The target was an FHA domain-containing protein from Betaproteobacteria.

Target sequence: MSKITITLDDEPVRDVQLVKERTTLGRRPFNDVVLENLAVSGQHACLIQHDLQVLIEDLDSTNGTYVNGRSVKKQKLQNGDTVEIGKFKIKFVDESESEDEAAGPQGLTVSAGFPESAGRSDPSAVLQGYIKVVSGAAIGRELPLTKTVTTFGKPGVAVAAITRSDDNYFVHHVEGVDAPLLNGTAVGKALTPLQPGDQVTLNGTILQFFQR

Starting minibinder sequence: MDESERDEYERGLRFLTRLVRNGNFQLDVAIDEEGGGDEFSEKDQRRIARKLLRILEELEEELRRQ

Here is the predicted structure of the unmutated complex.
């Protein structure tokens, strides 16, 4: 059974199990999922379940419906897709496909309780990006990259951004005299792909990107 | 970059630009040498968001010129 996890400004709003064939989303109270925000149309979008597939359909909304950064009219959702409606981020979780991608049968760690949407032992998504500080006084700290855009560094000195698109991550320079280094090579303002194991040096601090 | 990859990249840029313009993201300060993990001040968040928006707009413009 599939569900959606709704956040606003990275704060959880609610989780909704998709039990109906059609689930309407919009600002007005007659929707199945009410998204109270002026950037959301009264009848904004609809989730359609058919043959264990879930589709999102835009209902001619004013501001559009987006899936993983792309404006869509009607699109099949895959596990982990993020739907953007106004300021709301709606993560689709297919619980029949949200096994722990324990490619082998080592799912024991994640099956200590179902991998539920929130507060579960760790995975909030199938592939979660992290950066880990591997040098300096903050060595060992990890930051999960749960947001579409994560900036890090020291404002006024050096700042870089990591942007998530689907299961891919990209790094780019935002501010500072010296660009961040990706495996020793300077990174410009263009989005540069990150691979698991890559090291990013920013203002003398070395960070490592990984996914689990 | 083939045409399919370029199209997806371009659409991603438009989404990120819109996301930043509408304030639909949260900026984090993850790590610094003095303790790390503190969020940017609201003033710094607005400044960095404006810089990020300009960068994304320039990337979109560069992509159109190619």
């Amino acid at each position: 059974m599939s569900k959606i996890t709704i956040t606003l400004d990275d704060e959880p709003v609610r989780d909704v199990q998709l039990v109906k064939e059609r689930t309407t989303l919009g600002r007005r109270p007659f929707n199945d999922v009410v998204l109270e925000n002026l950037a959301v149309s009264g009848q904004h979008a609809c989730l359609i379940q058919h043959d264990l597939q879930v589709l999102i359909e835009d209902l001619d909304s004013t501001n559009g419906t987006y899936v993983n950064g792309r404006s869509v009219k009607k699109q099949k959702l895959q596990n982990g897709d993020t739907v953007e409606i106004g300021k709301f981020k709606i993560k689709f979780v297919d619980e029949s496909e949200s096994e722990d991608e324990a490619a082998g049968p080592q799912g024991l760690t994640v099956s200590a309780g179902f991998p539920e949407s929130a507060g579960r032992s760790d995975p909030s998504a199938v592939l979660q990006g992290y950066i880990k500080v591997v040098s300096g006084a903050a060595i060992g700290r990890e930051l999960p990259l749960t947001k579409t855009v994560t900036t890090f560094g020291k404002p006024g000195v050096a700042v870089a951004a990591i942007t998530r698109s689907d299961d891919n991550y990209f790094v780019h320079h935002v501010e500072g005299v010296d660009a961040p280094l990706l495996n020793g090579t300077a990174v410009g303002k263009a989005l540069t792909p990150l691979q698991p194991g890559d090291q990013v040096t920013l203002n003398g601090t070395i960070l490592q990107f990984f996914q689990r | 970059m083939d045409e399919s990859e370029r199209d997806e990249y371009e659409r991603g840029l438009r989404f990120l630009t819109r996301l930043v313009r509408n304030g639909n993201f949260q900026l984090d300060v993850a790590i610094d040498e003095e303790g790390g993990g503190d969020e940017f001040s609201e003033k710094d968040q607005r400044r960095i968001a404006r810089k990020l928006l300009r960068i994304l707009e320039e990337l979109e413009e560069e992509l159109r010129r190619q």

Nothing was measured in the laboratory: all structures and effects on binding described here are computed predictions.

The first step, F15N/D28G/R47Y, ranked about level with the starting design. It altered the binder's first helix, its strand and its second helix, respectively. Neither design could be placed reliably on the target, so no contacts could be assigned, and the start remained the incumbent, or best design so far.

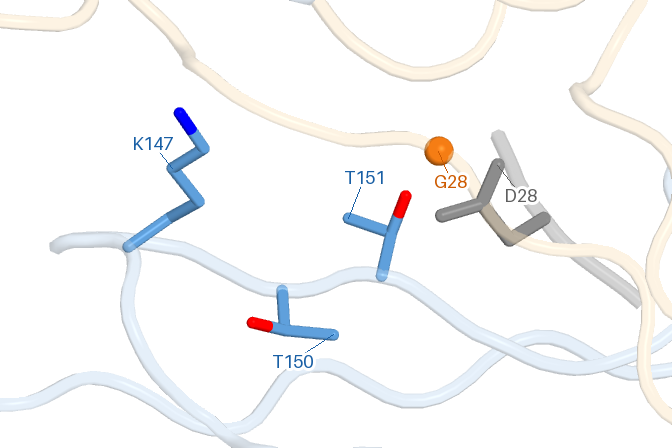
D28G with target K147, T150 and T151, the old side chain in gray, the new in orange and target residues in blue. Here and below, any dashes link polar atoms that lie close in one sampled model; the text counts only contacts that most of the models share.

L19M/Q26V/D44G was predicted to diminish binding and was dropped. Glycine at binder position 44 may have loosened the second helix, but with the docking still uncertain, no substitution could be singled out.

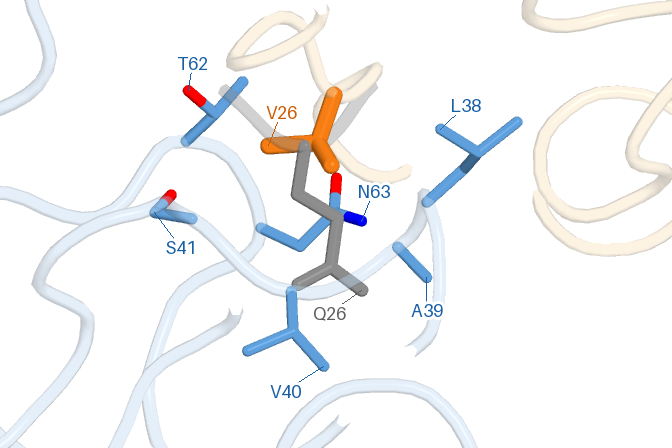
Q26V with target L38, V40, T62 and N63, the old binder laid onto the new pose.

Y9W/F15N/N24D left predicted affinity essentially unchanged. Exchanging aromatics in the first helix and putting an acid in the following loop did not settle the binder's position.

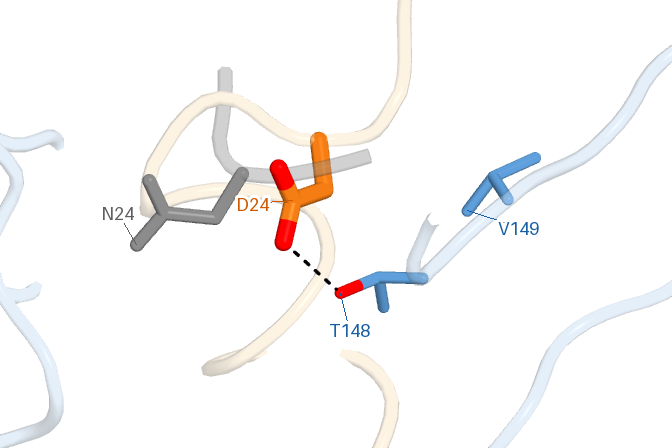
N24D with target T148 and V149, the binders superimposed.

R11K/D32S/E33F also ranked alongside the incumbent. It kept a positive charge in the first helix and removed two acids from the loop after the strand, yet no dependable interface emerged.

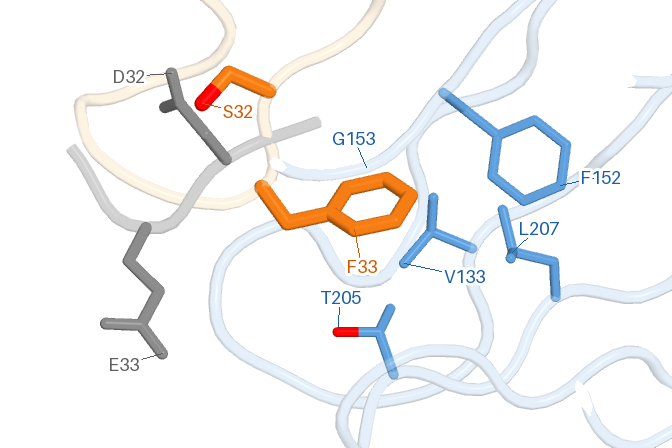
E33F and D32S with target F152, G153, T205 and L207, the binders superimposed.

With F15Q/A30P, the ranking again held steady. Proline deprived the binder's strand of a backbone hydrogen-bond donor, but there was no established pairing against which to judge that loss.

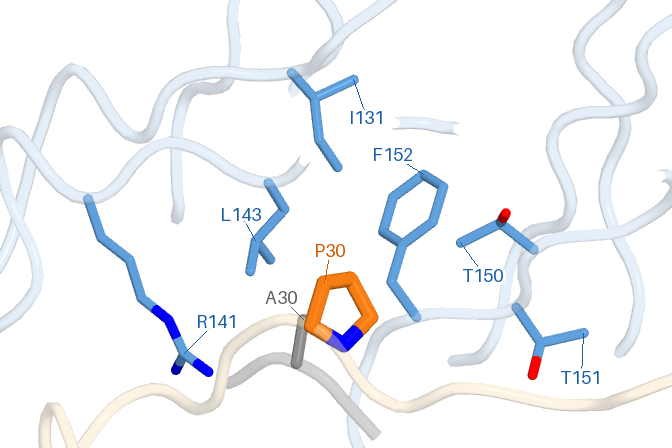
A30P with target R141, L143, T151 and F152, the binders superimposed.

Predicted affinity was lower for L16V/D28L/I48N. This step put a hydrophobe on the strand and weaker helix formers in both helices. The latter may have strained the fold, though the placement was too doubtful to offer an explanation.

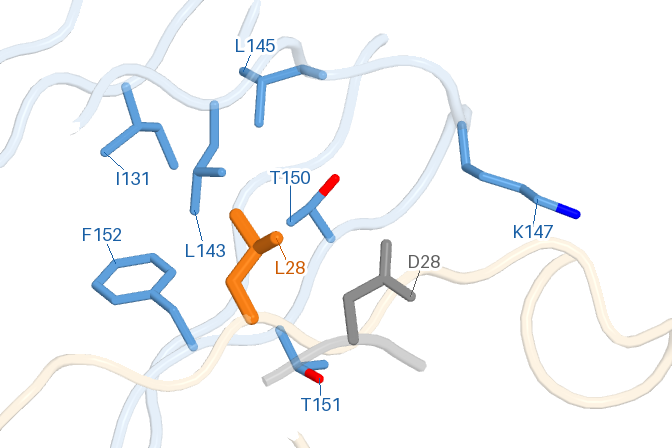
D28L with target L143, K147, T150 and T151.

L19M/D44N/L52I made no appreciable difference to predicted binding. These conservative helix substitutions, including a swap of leucine for its isomer at binder position 52, left the docking unresolved.

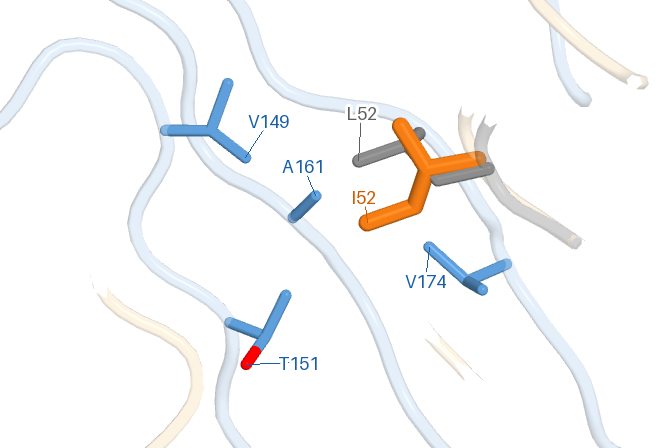
L52I with target V149, T151, A161 and V174, the binders superimposed.

V29I, tried alone, ranked about the same as the incumbent. One extra carbon on this strand residue was not enough to define a binding mode.

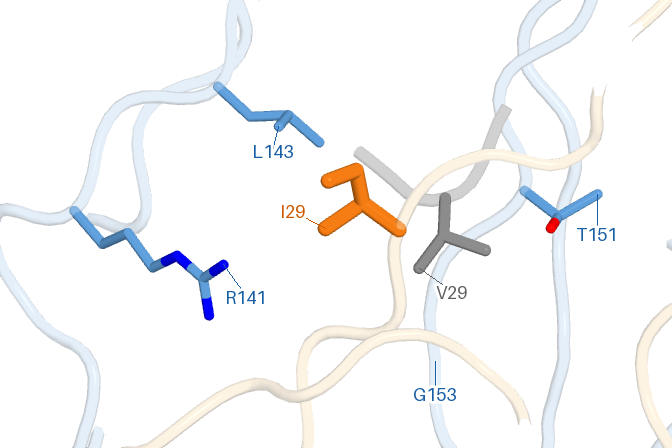
V29I with target R141, L143, T151 and G153.

F15N/R18F was likewise neutral in the predictions. It effectively moved a phenylalanine one turn along the first helix, without yielding trustworthy contacts.

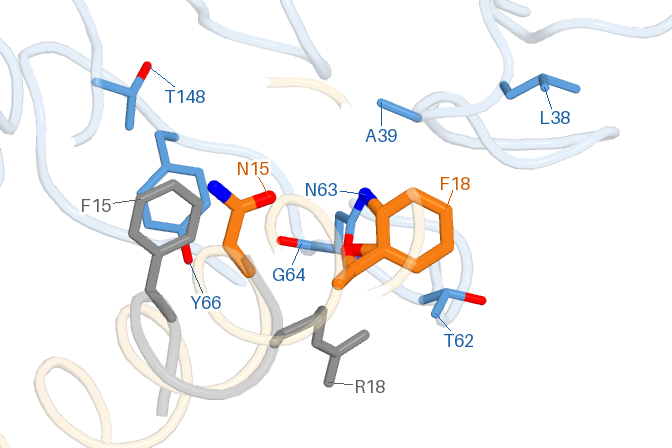
R18F and F15N with target L38, T62, Y66 and T148.

N24D/E33R/L59N neither raised nor lowered the ranking noticeably. Altered loop charges and a polar residue late in the second helix still gave no clear placement, so the starting design stayed the incumbent.

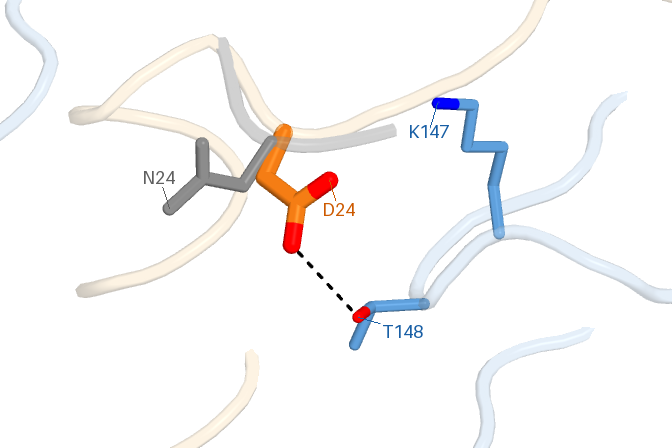
N24D with target K147 and T148, the binders superimposed.

F25Q/E33S/L52F was predicted to boost binding and became the incumbent, now with a well-defined interface. Binder F52, on the second helix, lay against target V149, A161, T163, H172 and V174. In the loops, binder Q25 made no persistent contact and S33 only grazed target G153 and T205. The phenylalanine was the likeliest contributor: a broad ring could cover this largely nonpolar patch of sheet more fully than leucine or the isoleucine tried earlier. It was never tested alone, however.

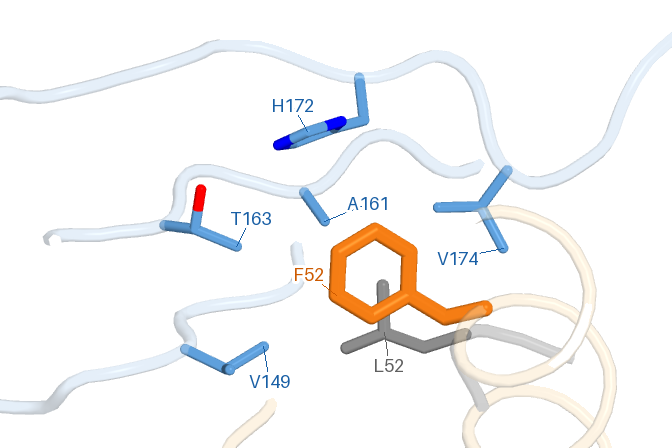
L52F with target V149, A161, T163, H172 and V174.

G12I/I31L/S33E ranked higher still and was carried forward. In the first helix, G12 had merely brushed target S165, whereas I12 rested on S165, F170 and L191, plausibly filling space that glycine left empty. Binder L31 kept its backbone hydrogen bond with target G153 but traded packing on L143 for F152 and G153. The restored E33 had no lasting target contact.

The binder also shifted. Its F15 gained contact with target T148, its Q26 took over V149 from L27, L27 met target K147, and F40 left target G153. The gain could not be divided among the substitutions.

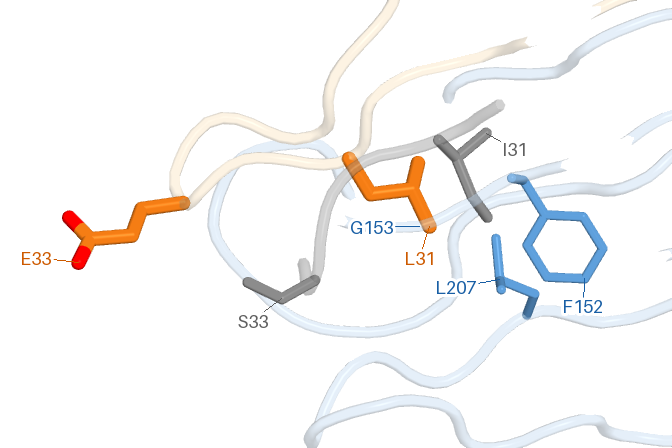
I31L and S33E with target F152, G153 and L207, the binders superimposed.

Predicted affinity rose again with L27D, which was kept. This strand residue lost its packing on target T150 but still lay against K147, retained its backbone pairing with V149 and T151, and added a hydrogen bond from its backbone to T151. An acid may suit the neighborhood of a lysine better than leucine does, although no salt bridge was seen. Elsewhere, binder Y9 gained a hydrogen bond to the backbone of target L191, while binder D28 lost its bond to T151 and binder L59 lost contact with L191.

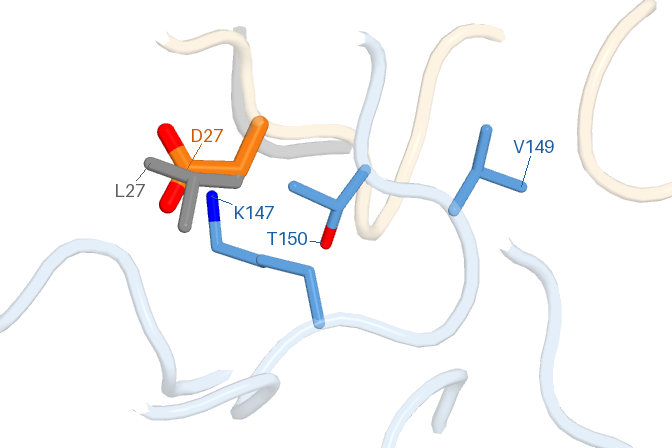
L27D with target K147, V149 and T150, the binders superimposed.

R14E/Q26I ranked higher and replaced the incumbent. Position 14, in the first helix, had no steady hold on the target with either charge. Binder position 26 touched target V149 both before and after, so the contacts alone did not explain the gain. Isoleucine favors strands and offers valine a nonpolar partner, which may have helped.

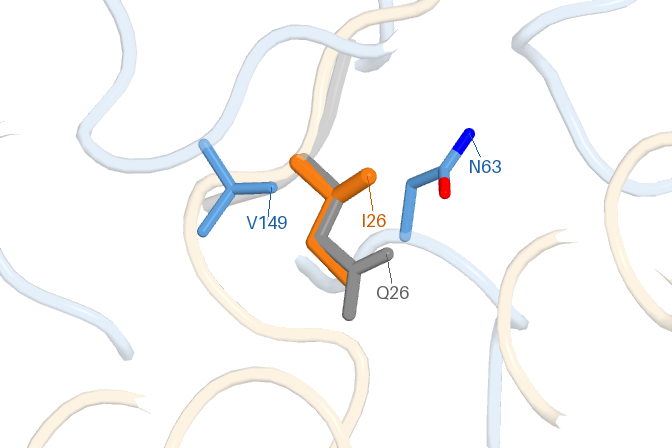
Q26I with target N63 and V149, the binders superimposed.

I26V/D32Y/I48A ranked far lower and was discarded; the binder could no longer be docked with confidence. In the incumbent, binder I26 had covered target V149, the backbone of loop residue D32 had bonded to target T205, and I48 in the second helix had spanned target T151, V159 and E175. Shrinking both isoleucines probably removed useful packing, especially with alanine at 48, but the bulky tyrosine could also have been responsible.

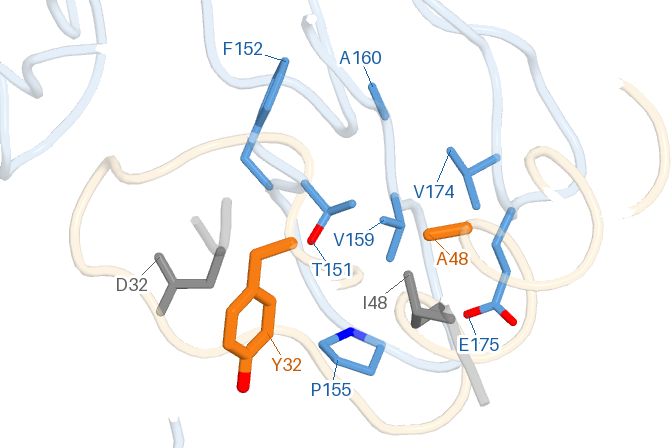
I48A and D32Y with target T151, F152, V159 and E175, the variant laid onto the earlier pose.

Predicted affinity was much lower for G35N/E39D/L59N, so the incumbent stood. Binder loop position 35 lost its backbone hydrogen bond to target R141, perhaps because the loop needed glycine's flexibility. Position 39 had no stable contact in either form. Binder N59 exchanged leucine's packing on target K189 and A190 for a hydrogen bond to the K189 backbone.

As the binder moved, its V29 and I55 gained contacts with target F152 and K189, respectively, but I12 lost target L191 and F52 lost target V174. L59N had also appeared in an earlier neutral step, before there was a defined interface to disturb.

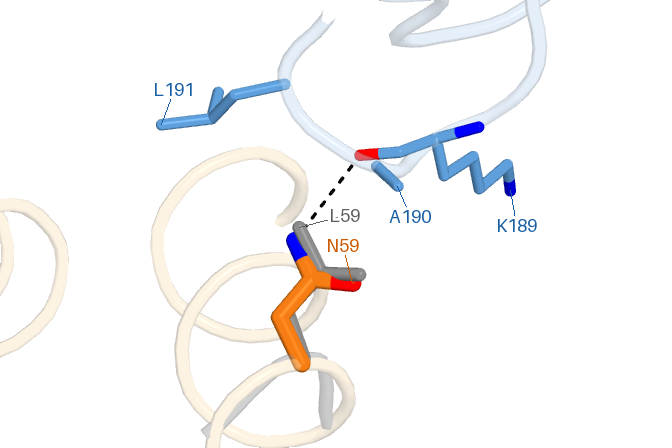
L59N with target K189, A190 and L191, the binders superimposed.

L19N/V29I/Q45A was predicted to boost binding and was retained. Binder I29 kept its backbone pairing with target T151 and G153 and its contact with L143, and now reached T150 too. N19, in the first helix, lay against target T148 as leucine had, while position 45 in the second helix stayed clear of the target. The binder also gained hydrogen bonds from the N24 backbone to target K147 and from Q25 to target T148, and its I55 met target K189. V29I had been neutral alone, so any benefit from it presumably depended on the surrounding substitutions.

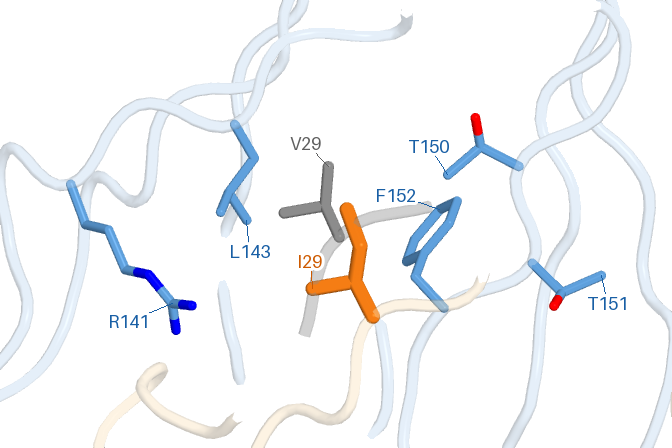
V29I with target R141, L143, T150, T151 and F152.

This design was the best overall. It ranked far higher than the start and had a confidently predicted interface, carrying G12I/R14E/L19N/F25Q/Q26I/L27D/V29I/I31L/Q45A/L52F.

Final sequence: MDESERDEYERILEFLTRNVRNGNQIDDIALDEEGGGDEFSEKDARRIARKFLRILEELEEELRRQ

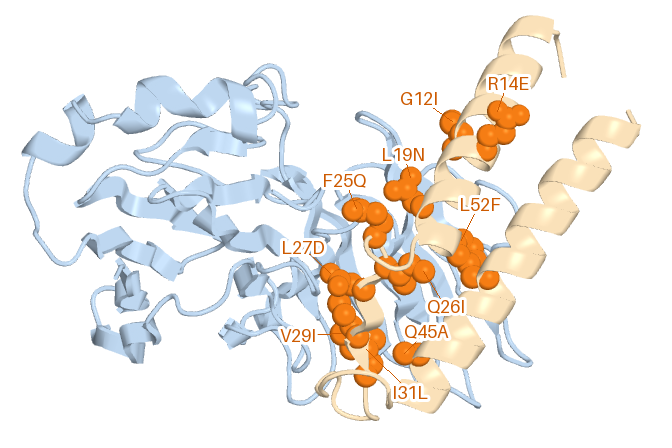
The final complex, with the target pale blue, the binder pale orange and side chains that differ from the start as orange spheres.

For this target, the predictions favored a binder strand paired with the edge of the target's sheet, with binder residues 25, 27, 29 and 31 making backbone hydrogen bonds along target T148 to G153. Aliphatic side chains suited binder positions 26, 29 and 31, facing target V149, L143 and F152, respectively. Aspartate was preferred to leucine at 27, beside target K147, the only gain traced to a single substitution.

On the helices, the favored designs had an aromatic ring at binder position 52 over target V149, A161 and V174, and sizable hydrophobes at 12, against target F170 and L191, and at 48, against target V159. Salt bridges completed the modelled interface, joining binder R11 to target D166, binder D28 to target R28, binder E39 to target R27, and binder R47 and K51 to target E175, though their individual worth was not established.

The predictions argued against combinations that trimmed the isoleucines at binder positions 26 and 48 while adding bulk at 32, or that replaced binder G35 while making L59 polar. Overall, they favored preserving the backbone pairing and the nonpolar packing beside it.